Student: How can a helical binder cover exposed hydrophobic side chains while also satisfying the charges and backbone groups scattered among them? That is the problem at this site on ribosome-binding factor A from Desulfobulbaceae.

The target sequence is: MSAARRKTSLPPLPGLPARTGKRRPDRIADEIRQEVAALLVAKVQDPRVAKVTILRATVTPDLSQARLYYSVFDEAAAAEAAKGLASAKGFIRSSLAKNLALRVVPALIFEHDRSLAEQEKLERIFQEIKAGEEE

The starting design, a 90-residue minibinder, is: MRRRRRDRRLIELEREILRFIERIILIARAKIEQAELQIERAEREGNPESLKEAIEKLEEILEQIEKMLEKLEALLRELKRIIRRRRRRQ

Predicted starting complex, target first:
Amino acid sequence: MSAARRKTSLPPLPGLPARTGKRRPDRIADEIRQEVAALLVAKVQDPRVAKVTILRATVTPDLSQARLYYSVFDEAAAAEAAKGLASAKGFIRSSLAKNLALRVVPALIFEHDRSLAEQEKLERIFQEIKAGEEE
Amino acid sequence: MRRRRRDRRLIELEREILRFIERIILIARAKIEQAELQIERAEREGNPESLKEAIEKLEEILEQIEKMLEKLEALLRELKRIIRRRRRRQ
Repeated sequence: MSAARRKTSLPPLPGLPARTGKRRPDRIADEIRQEVAALLVAKVQDPRVAKVTILRATVTPDLSQARLYYSVFDEAAAAEAAKGLASAKGFIRSSLAKNLALRVVPALIFEHDRSLAEQEKLERIFQEIKAGEEE
Repeated sequence: MRRRRRDRRLIELEREILRFIERIILIARAKIEQAELQIERAEREGNPESLKEAIEKLEEILEQIEKMLEKLEALLRELKRIIRRRRRRQ
């Protein structure tokens, strides 16, 4: 009967971000997100990106890639927004190198966050529930 | 069996509504940041045109947030209707 729980038997919390990776990649991702958001407001003149909102960013642990998630309120403008971001990518990378003093600038990947798709799923679930209640 | 399937669908709906709320919050926070950046730019430039642009952007941001909240309200109203119907049956 050794079911007695020992105080020292509590494992350390797994996955706690005490490692330096969380501090550095997350901090760099936040800096990139903030700088890109500021550049789009202040420096990029392409009207196609005027409707873009930068939501968040992630950076690979080796800092080789930065993924920037953005939204476009009007889904009809999404294709133009993507073209505007692609056209501005070089300017944005150059600005990041200067403003953040990065030795190696991550490759930028812009990914559209599709909030409209989630609304369509919600409507479908509503209809399924309503159909089940009518029977 | 049919009641269990309906309860599972309702739980699924509640989860999706929570995800939609999280998305609205994320987008709203990012839009508030945009507004702050526009205001900061206007303050640096110190001219009436920059101030006018910042005010117009703020109004646009508020309108967009309002529209997202209207969509959420409509979803919640529909959920309430479903719950009320279940109560009337027992």

Tutor: It needs nonpolar surface that fits, with polar partners placed alongside. Every structure and outcome here is computed, and none is measured. Each variant puts substitutions into the best binder so far, the incumbent, and is compared with it.

Student: What happens with K31P, R41Y, Q64S and R81E?

Tutor: Predicted affinity falls sharply, and no reliable pose emerges. In the incumbent, binder K31 hydrogen-bonds to target T53, and binder Q64 rests against target F73. Proline cannot make that bond and probably distorts the first helix, though the other substitutions may contribute.

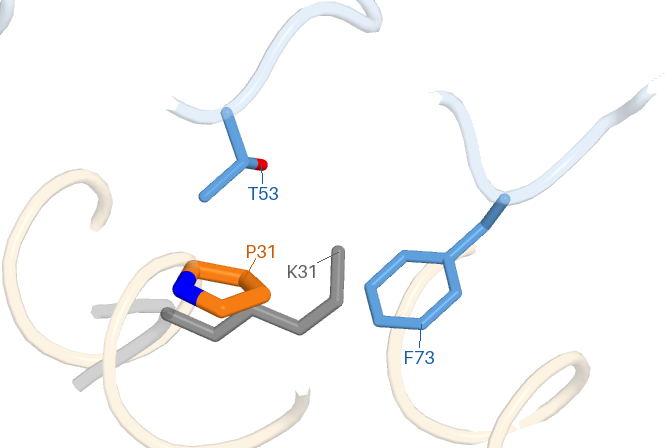
K31P is shown near target T53 and F73, with the old side chain gray, the new one orange and target residues blue. Dashes in these pictures mark polar contacts in a single prediction; the text follows the consensus of the predictions, so the two can differ.

Student: And R19Q, A30T, Q64E and R81N?

Tutor: The calculation strongly disfavors them and cannot place the binder with confidence. Binder A30 ordinarily lies against target L55. Threonine is larger and less suited to a helix, so it may fit poorly, but its effect is not isolated.

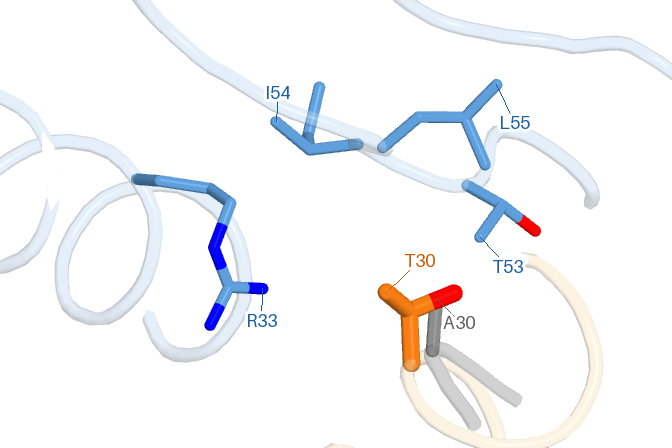
A30T is shown with target R33, T53, I54 and L55.

Student: What about L37F with K71R?

Tutor: That pair comes out far behind in the prediction, with no dependable pose. Binder L37 normally nestles among target A37, A38 and V41, while binder K71 hydrogen-bonds to target Q119. A rigid ring may be too bulky for the leucine's place, although arginine could also matter.

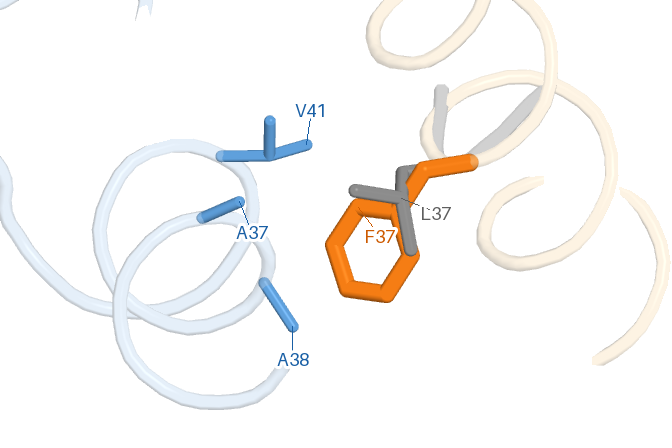
L37F is laid onto the earlier pose beside target A37, A38 and V41.

Student: How do L13R and R23N fare?

Tutor: Predicted affinity decreases. Binder L13 covers target I125, F126 and I129, whereas arginine only grazes I125. At binder position 23, asparagine still meets target S115 but loses the salt bridge to target D113. The pose shifts and contacts near the binder's N-terminus disappear, so several losses could be responsible.

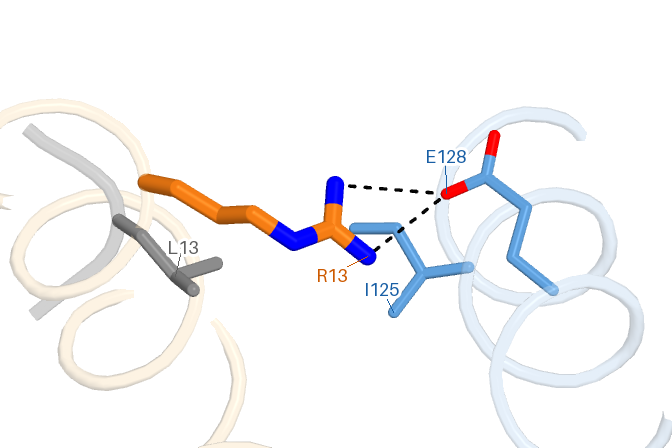
L13R appears near target I125 and E128, with the old binder laid onto the new pose.

Student: What do E16D and K71L do?

Tutor: Predicted affinity is about unchanged, so the incumbent stays. The shorter aspartate gives up binder E16's salt bridge to target K121 and its contacts with target L122 and I125. Binder L71 still touches target Q119, without the hydrogen bond. These interactions may be dispensable, or offset by new packing between binder K31 and target T53.

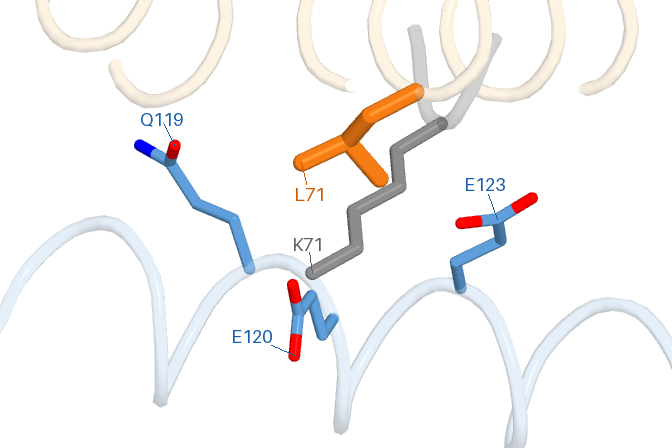
K71L appears with target Q119, E120 and E123, with the old binder laid onto the new pose.

Student: Suppose the substitutions are R2H, A30W, Q38Y and Q64M?

Tutor: They are expected to reduce affinity greatly, and the binding arrangement becomes uncertain. The original residues meet target E135, L55, V41 and F73, respectively. Crowding from tryptophan in an alanine's space is a plausible cause, though only one of several.

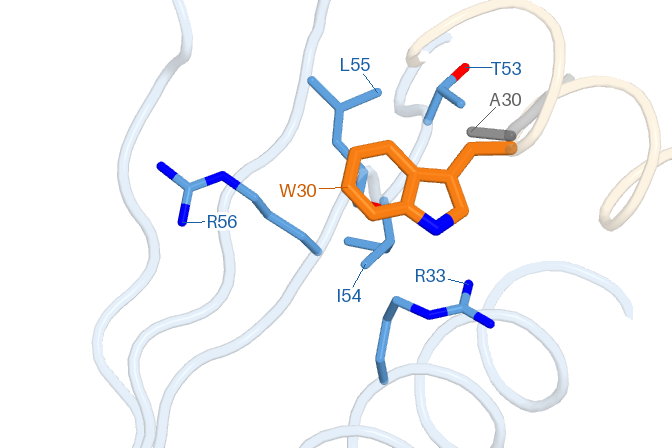
A30W is laid onto the earlier pose near target R33, T53, L55 and R56.

Student: And E33K, K71P, L79N and I82T?

Tutor: This variant comes out behind in the prediction. Reversing the charge of binder E33 removes its salt bridge to target R33. Binder T82 only brushes the surface where isoleucine covers target F126 and I129, although binder N79 gains contact with F126. Proline at binder position 71 loses the hydrogen bond to target Q119 and may bend the second helix. Their separate costs are unknown.

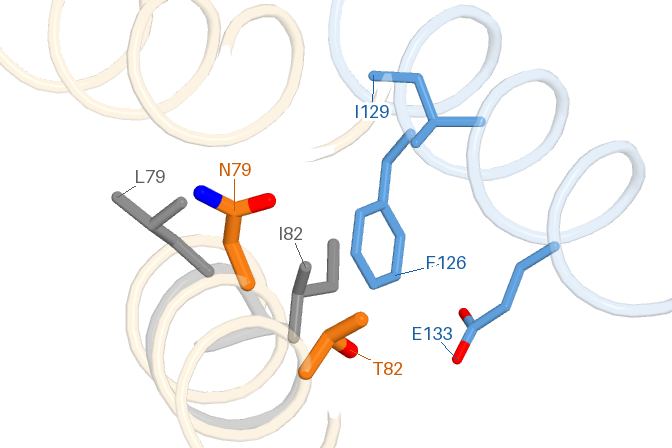
I82T and L79N are shown with target F126, I129 and E133.

Student: What follows from R2A, E16W, R19N and Q34L?

Tutor: Predicted affinity drops steeply, with no trustworthy pose. Binder Q34 normally hydrogen-bonds to target T53 and the backbone of target V52. A leucine side chain can do neither, which may leave those groups unsatisfied. The bulky tryptophan is another suspect.

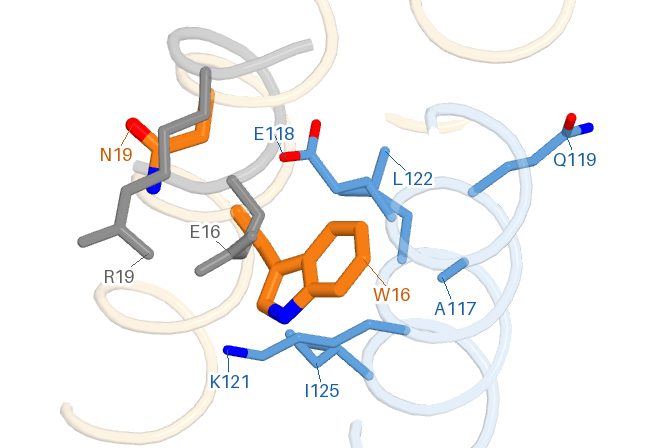
E16W and R19N are laid onto the earlier pose near target E118, K121, L122 and I125.

Student: How about A30S with R41M?

Tutor: The calculation disfavors them. Serine keeps the contact with target L55, and methionine settles against target V41 and A42, which arginine scarcely reaches. Far away, binder R2 and R6 lose their bonds to target E135 and G132. A hydroxyl may be unwelcome beside leucine, but the local contacts do not clearly explain the result.

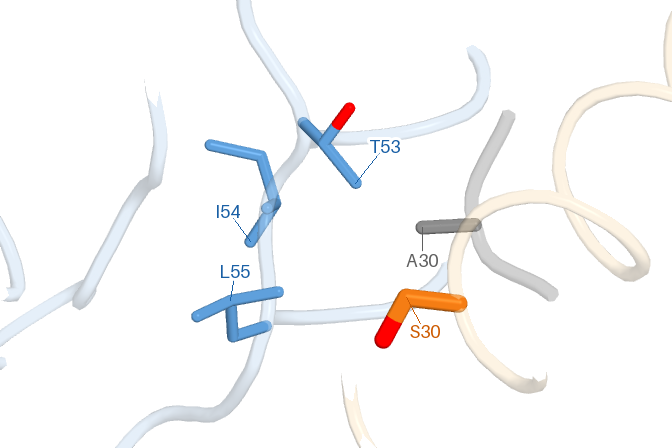
A30S is shown beside target T53, I54 and L55.

Student: What of L10F, L37P, Q64K and R86I?

Tutor: A large fall in affinity is predicted, and no convincing complex forms in the model. Proline at binder position 37 removes the leucine that covers target A37, A38 and V41, and it interrupts helical hydrogen bonding. Either effect could hurt, as could the accompanying substitutions.

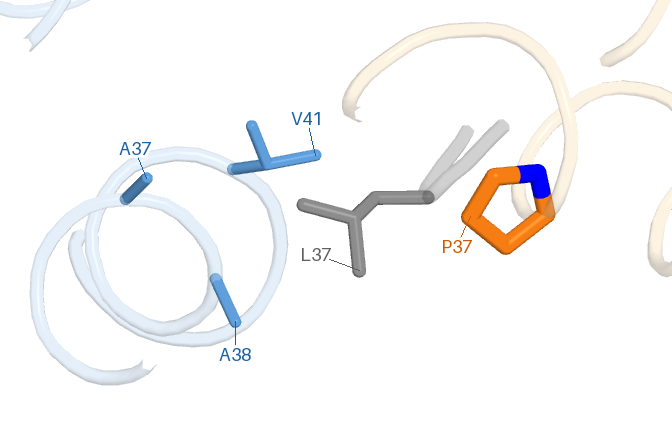
L37P is shown with target A37, A38 and V41.

Student: And R9L with E78L?

Tutor: The prediction is roughly level, and neither is kept. Binder L9 loses arginine's contact with target I129. Binder L78 still lies against target F126 but cannot form glutamate's salt bridge to target K130. A new contact between binder M68 and target F73 may compensate.

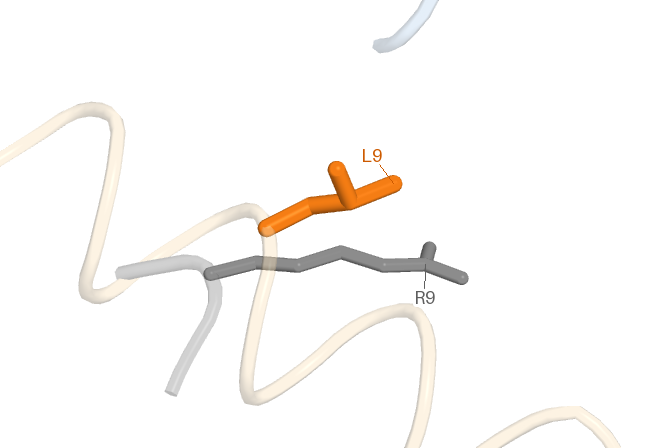
R9L is shown with the old binder laid onto the new pose and no target residue close enough to draw.

Student: What happens with R23G and L37A?

Tutor: Predicted affinity decreases greatly, leaving the pose unresolved. Glycine removes the side chain that pairs with target D113 and tends to loosen helices. Alanine offers much less surface to the patch around target V41. Both original residues may be anchors, but this pair cannot separate them.

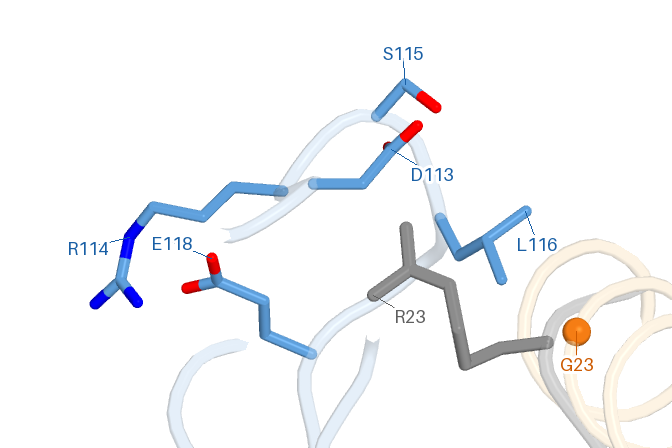
R23G is shown near target D113, S115 and E118.

Student: How do R9T and R41K compare?

Tutor: Predicted affinity rises, and this variant becomes the incumbent. Binder T9 keeps the contact with target I129 and adds target E128. Binder K41 rests on target A42, where arginine makes only glancing contact. The smaller side chains may fit more closely, though the credit belongs to the pair.

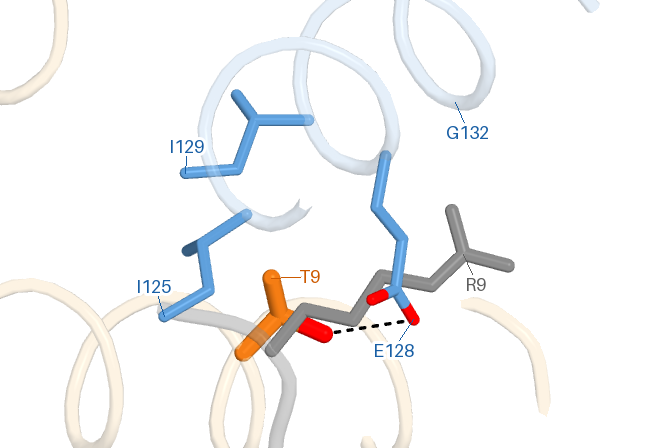
R9T is shown with target I125, E128, I129 and G132.

Student: On that background, what do E16N and E63R do?

Tutor: They come out far behind in the prediction. Binder N16 keeps contact with target L122 but loses target I125 and the salt bridge to target K121. Binder position 63 has no stable contact either way, while binder K57 loses a hydrogen bond to the backbone of target A50. Since the earlier E16D variant sheds the same salt bridge without an overall penalty, that loss alone is a weak explanation.

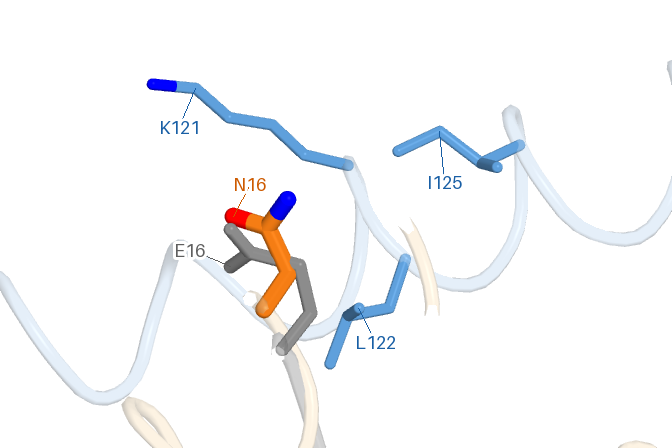
E16N is shown beside target K121, L122 and I125.

Student: What about L26F, E33G, Q38K and R85L?

Tutor: These are strongly disfavored by the calculation. Binder F26 adds target R56 to its contact with target L55, and binder K38 stays on target V41. However, E33G removes the salt bridge to target R33, and R85L removes the one to target E133. Those losses, with glycine's flexibility, may outweigh the added packing.

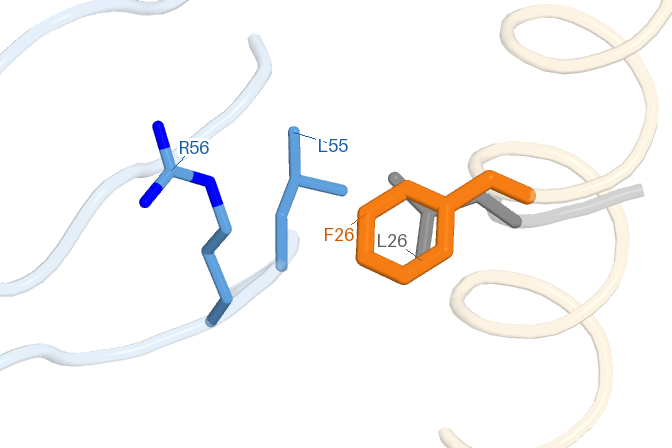
L26F is shown with target L55 and R56.

Student: And L13R, K31L, Q34K and Q38H?

Tutor: Together they are expected to enhance affinity, and all are carried into a new incumbent. Binder K34 hydrogen-bonds to the backbone of target A50 and V52, where glutamine bonds to V52 and T53. Binder L31 replaces a hydrogen bond to target T53 with packing, and binder H38 stays against target V41. Lysine's ammonium group suits backbone carbonyls, and leucine suits threonine's methyl group, which may explain the gain.

Meanwhile, binder R13 largely lets go of target I125, F126 and I129. The pose shifts, shedding contacts from binder R2, T9 and E12, while binder F20 reaches target E118 and binder K71 reaches target L116. L13R also occurs in an earlier, disfavored variant, so its own effect is unclear.

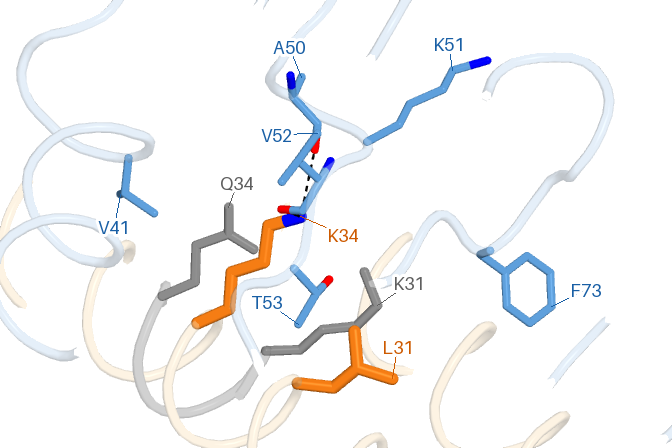
Q34K and K31L are shown with target V41, A50, V52, T53 and F73.

Student: What is the effect of E63R with K71R?

Tutor: Predicted affinity holds about steady, so the incumbent remains. Binder position 63 still has no lasting partner. Binder R71 preserves lysine's contact with target L116, hydrogen bond to target Q119 and salt bridge to target E120. This tolerance points toward L37F and E16N as the liabilities in the earlier pairs, although the backgrounds differ.

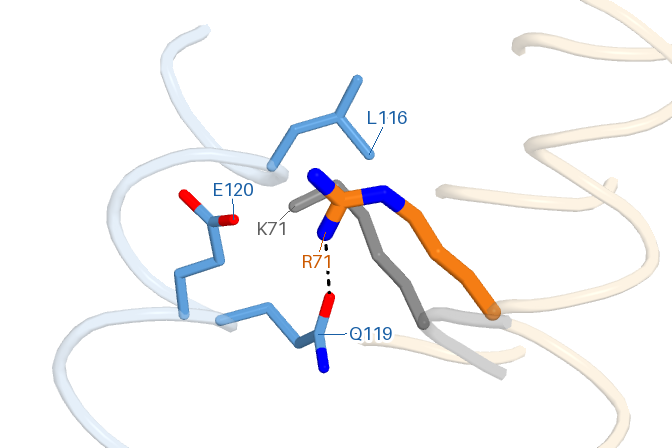
K71R is shown with target L116, Q119 and E120.

Student: How do L26W and A30H fare?

Tutor: Predicted affinity falls a long way. Both positions still touch target L55, and histidine even adds hydrogen bonds to target R33 and the L55 backbone, while binder L75 loses target Q119. The contacts do not account for so large a decline. Crowding or the cost of burying histidine might.

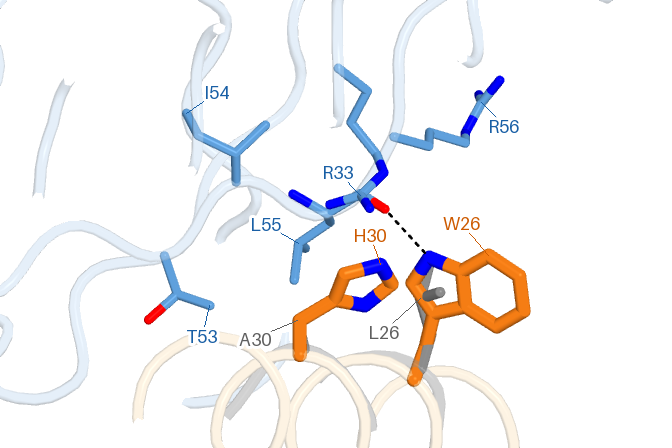
A30H and L26W are shown with target R33, T53, L55 and R56.

Student: Which design is best overall?

Tutor: The one carrying R9T, L13R, K31L, Q34K, Q38H and R41K. It comes out far ahead of the start in the prediction, with a confidently modelled interface.

Its sequence is: MRRRRRDRTLIEREREILRFIERIILIARALIEKAELHIEKAEREGNPESLKEAIEKLEEILEQIEKMLEKLEALLRELKRIIRRRRRRQ

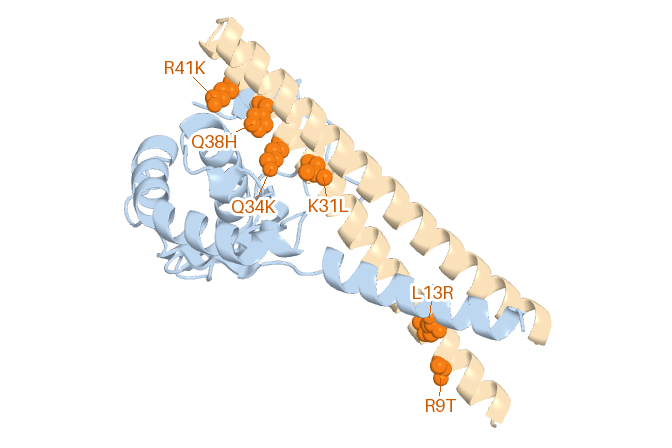
The whole final complex is shown with the target pale blue, the binder pale orange and side chains that differ from the start as orange spheres.

Student: So what does this target want from a binder?

Tutor: The predictions favor closely fitting nonpolar groups along the first helix. Binder L37 covers target A37, A38 and V41, while binder L26, I27 and A30 surround target L55. Binder F20 lies against target L122 and its neighbors, and binder I17 meets target F126. Keeping alanine at position 30 and leucine at 37 looks safest, since every variant replacing either is disfavored, though always with other substitutions present.

Around that surface, they favor complementary polar groups: binder R23 for target D113, binder E33 for target R33, and a hydrogen-bond donor at binder position 34 for the backbone around target V52. Lysine there is favored in company with binder L31 and H38. On the second helix, binder Q64, K67 and M68 cover target F73, lysine or arginine at binder position 71 serves target Q119 and E120, and binder R81 and R85 pair with target E133. Contacts near the binder's N-terminus appear more negotiable.

The predictions argue against proline or glycine within these helices, larger aromatic side chains facing target L55, and giving up the charge pairs with target R33 and D113. Extra contacts alone do not ensure higher predicted affinity.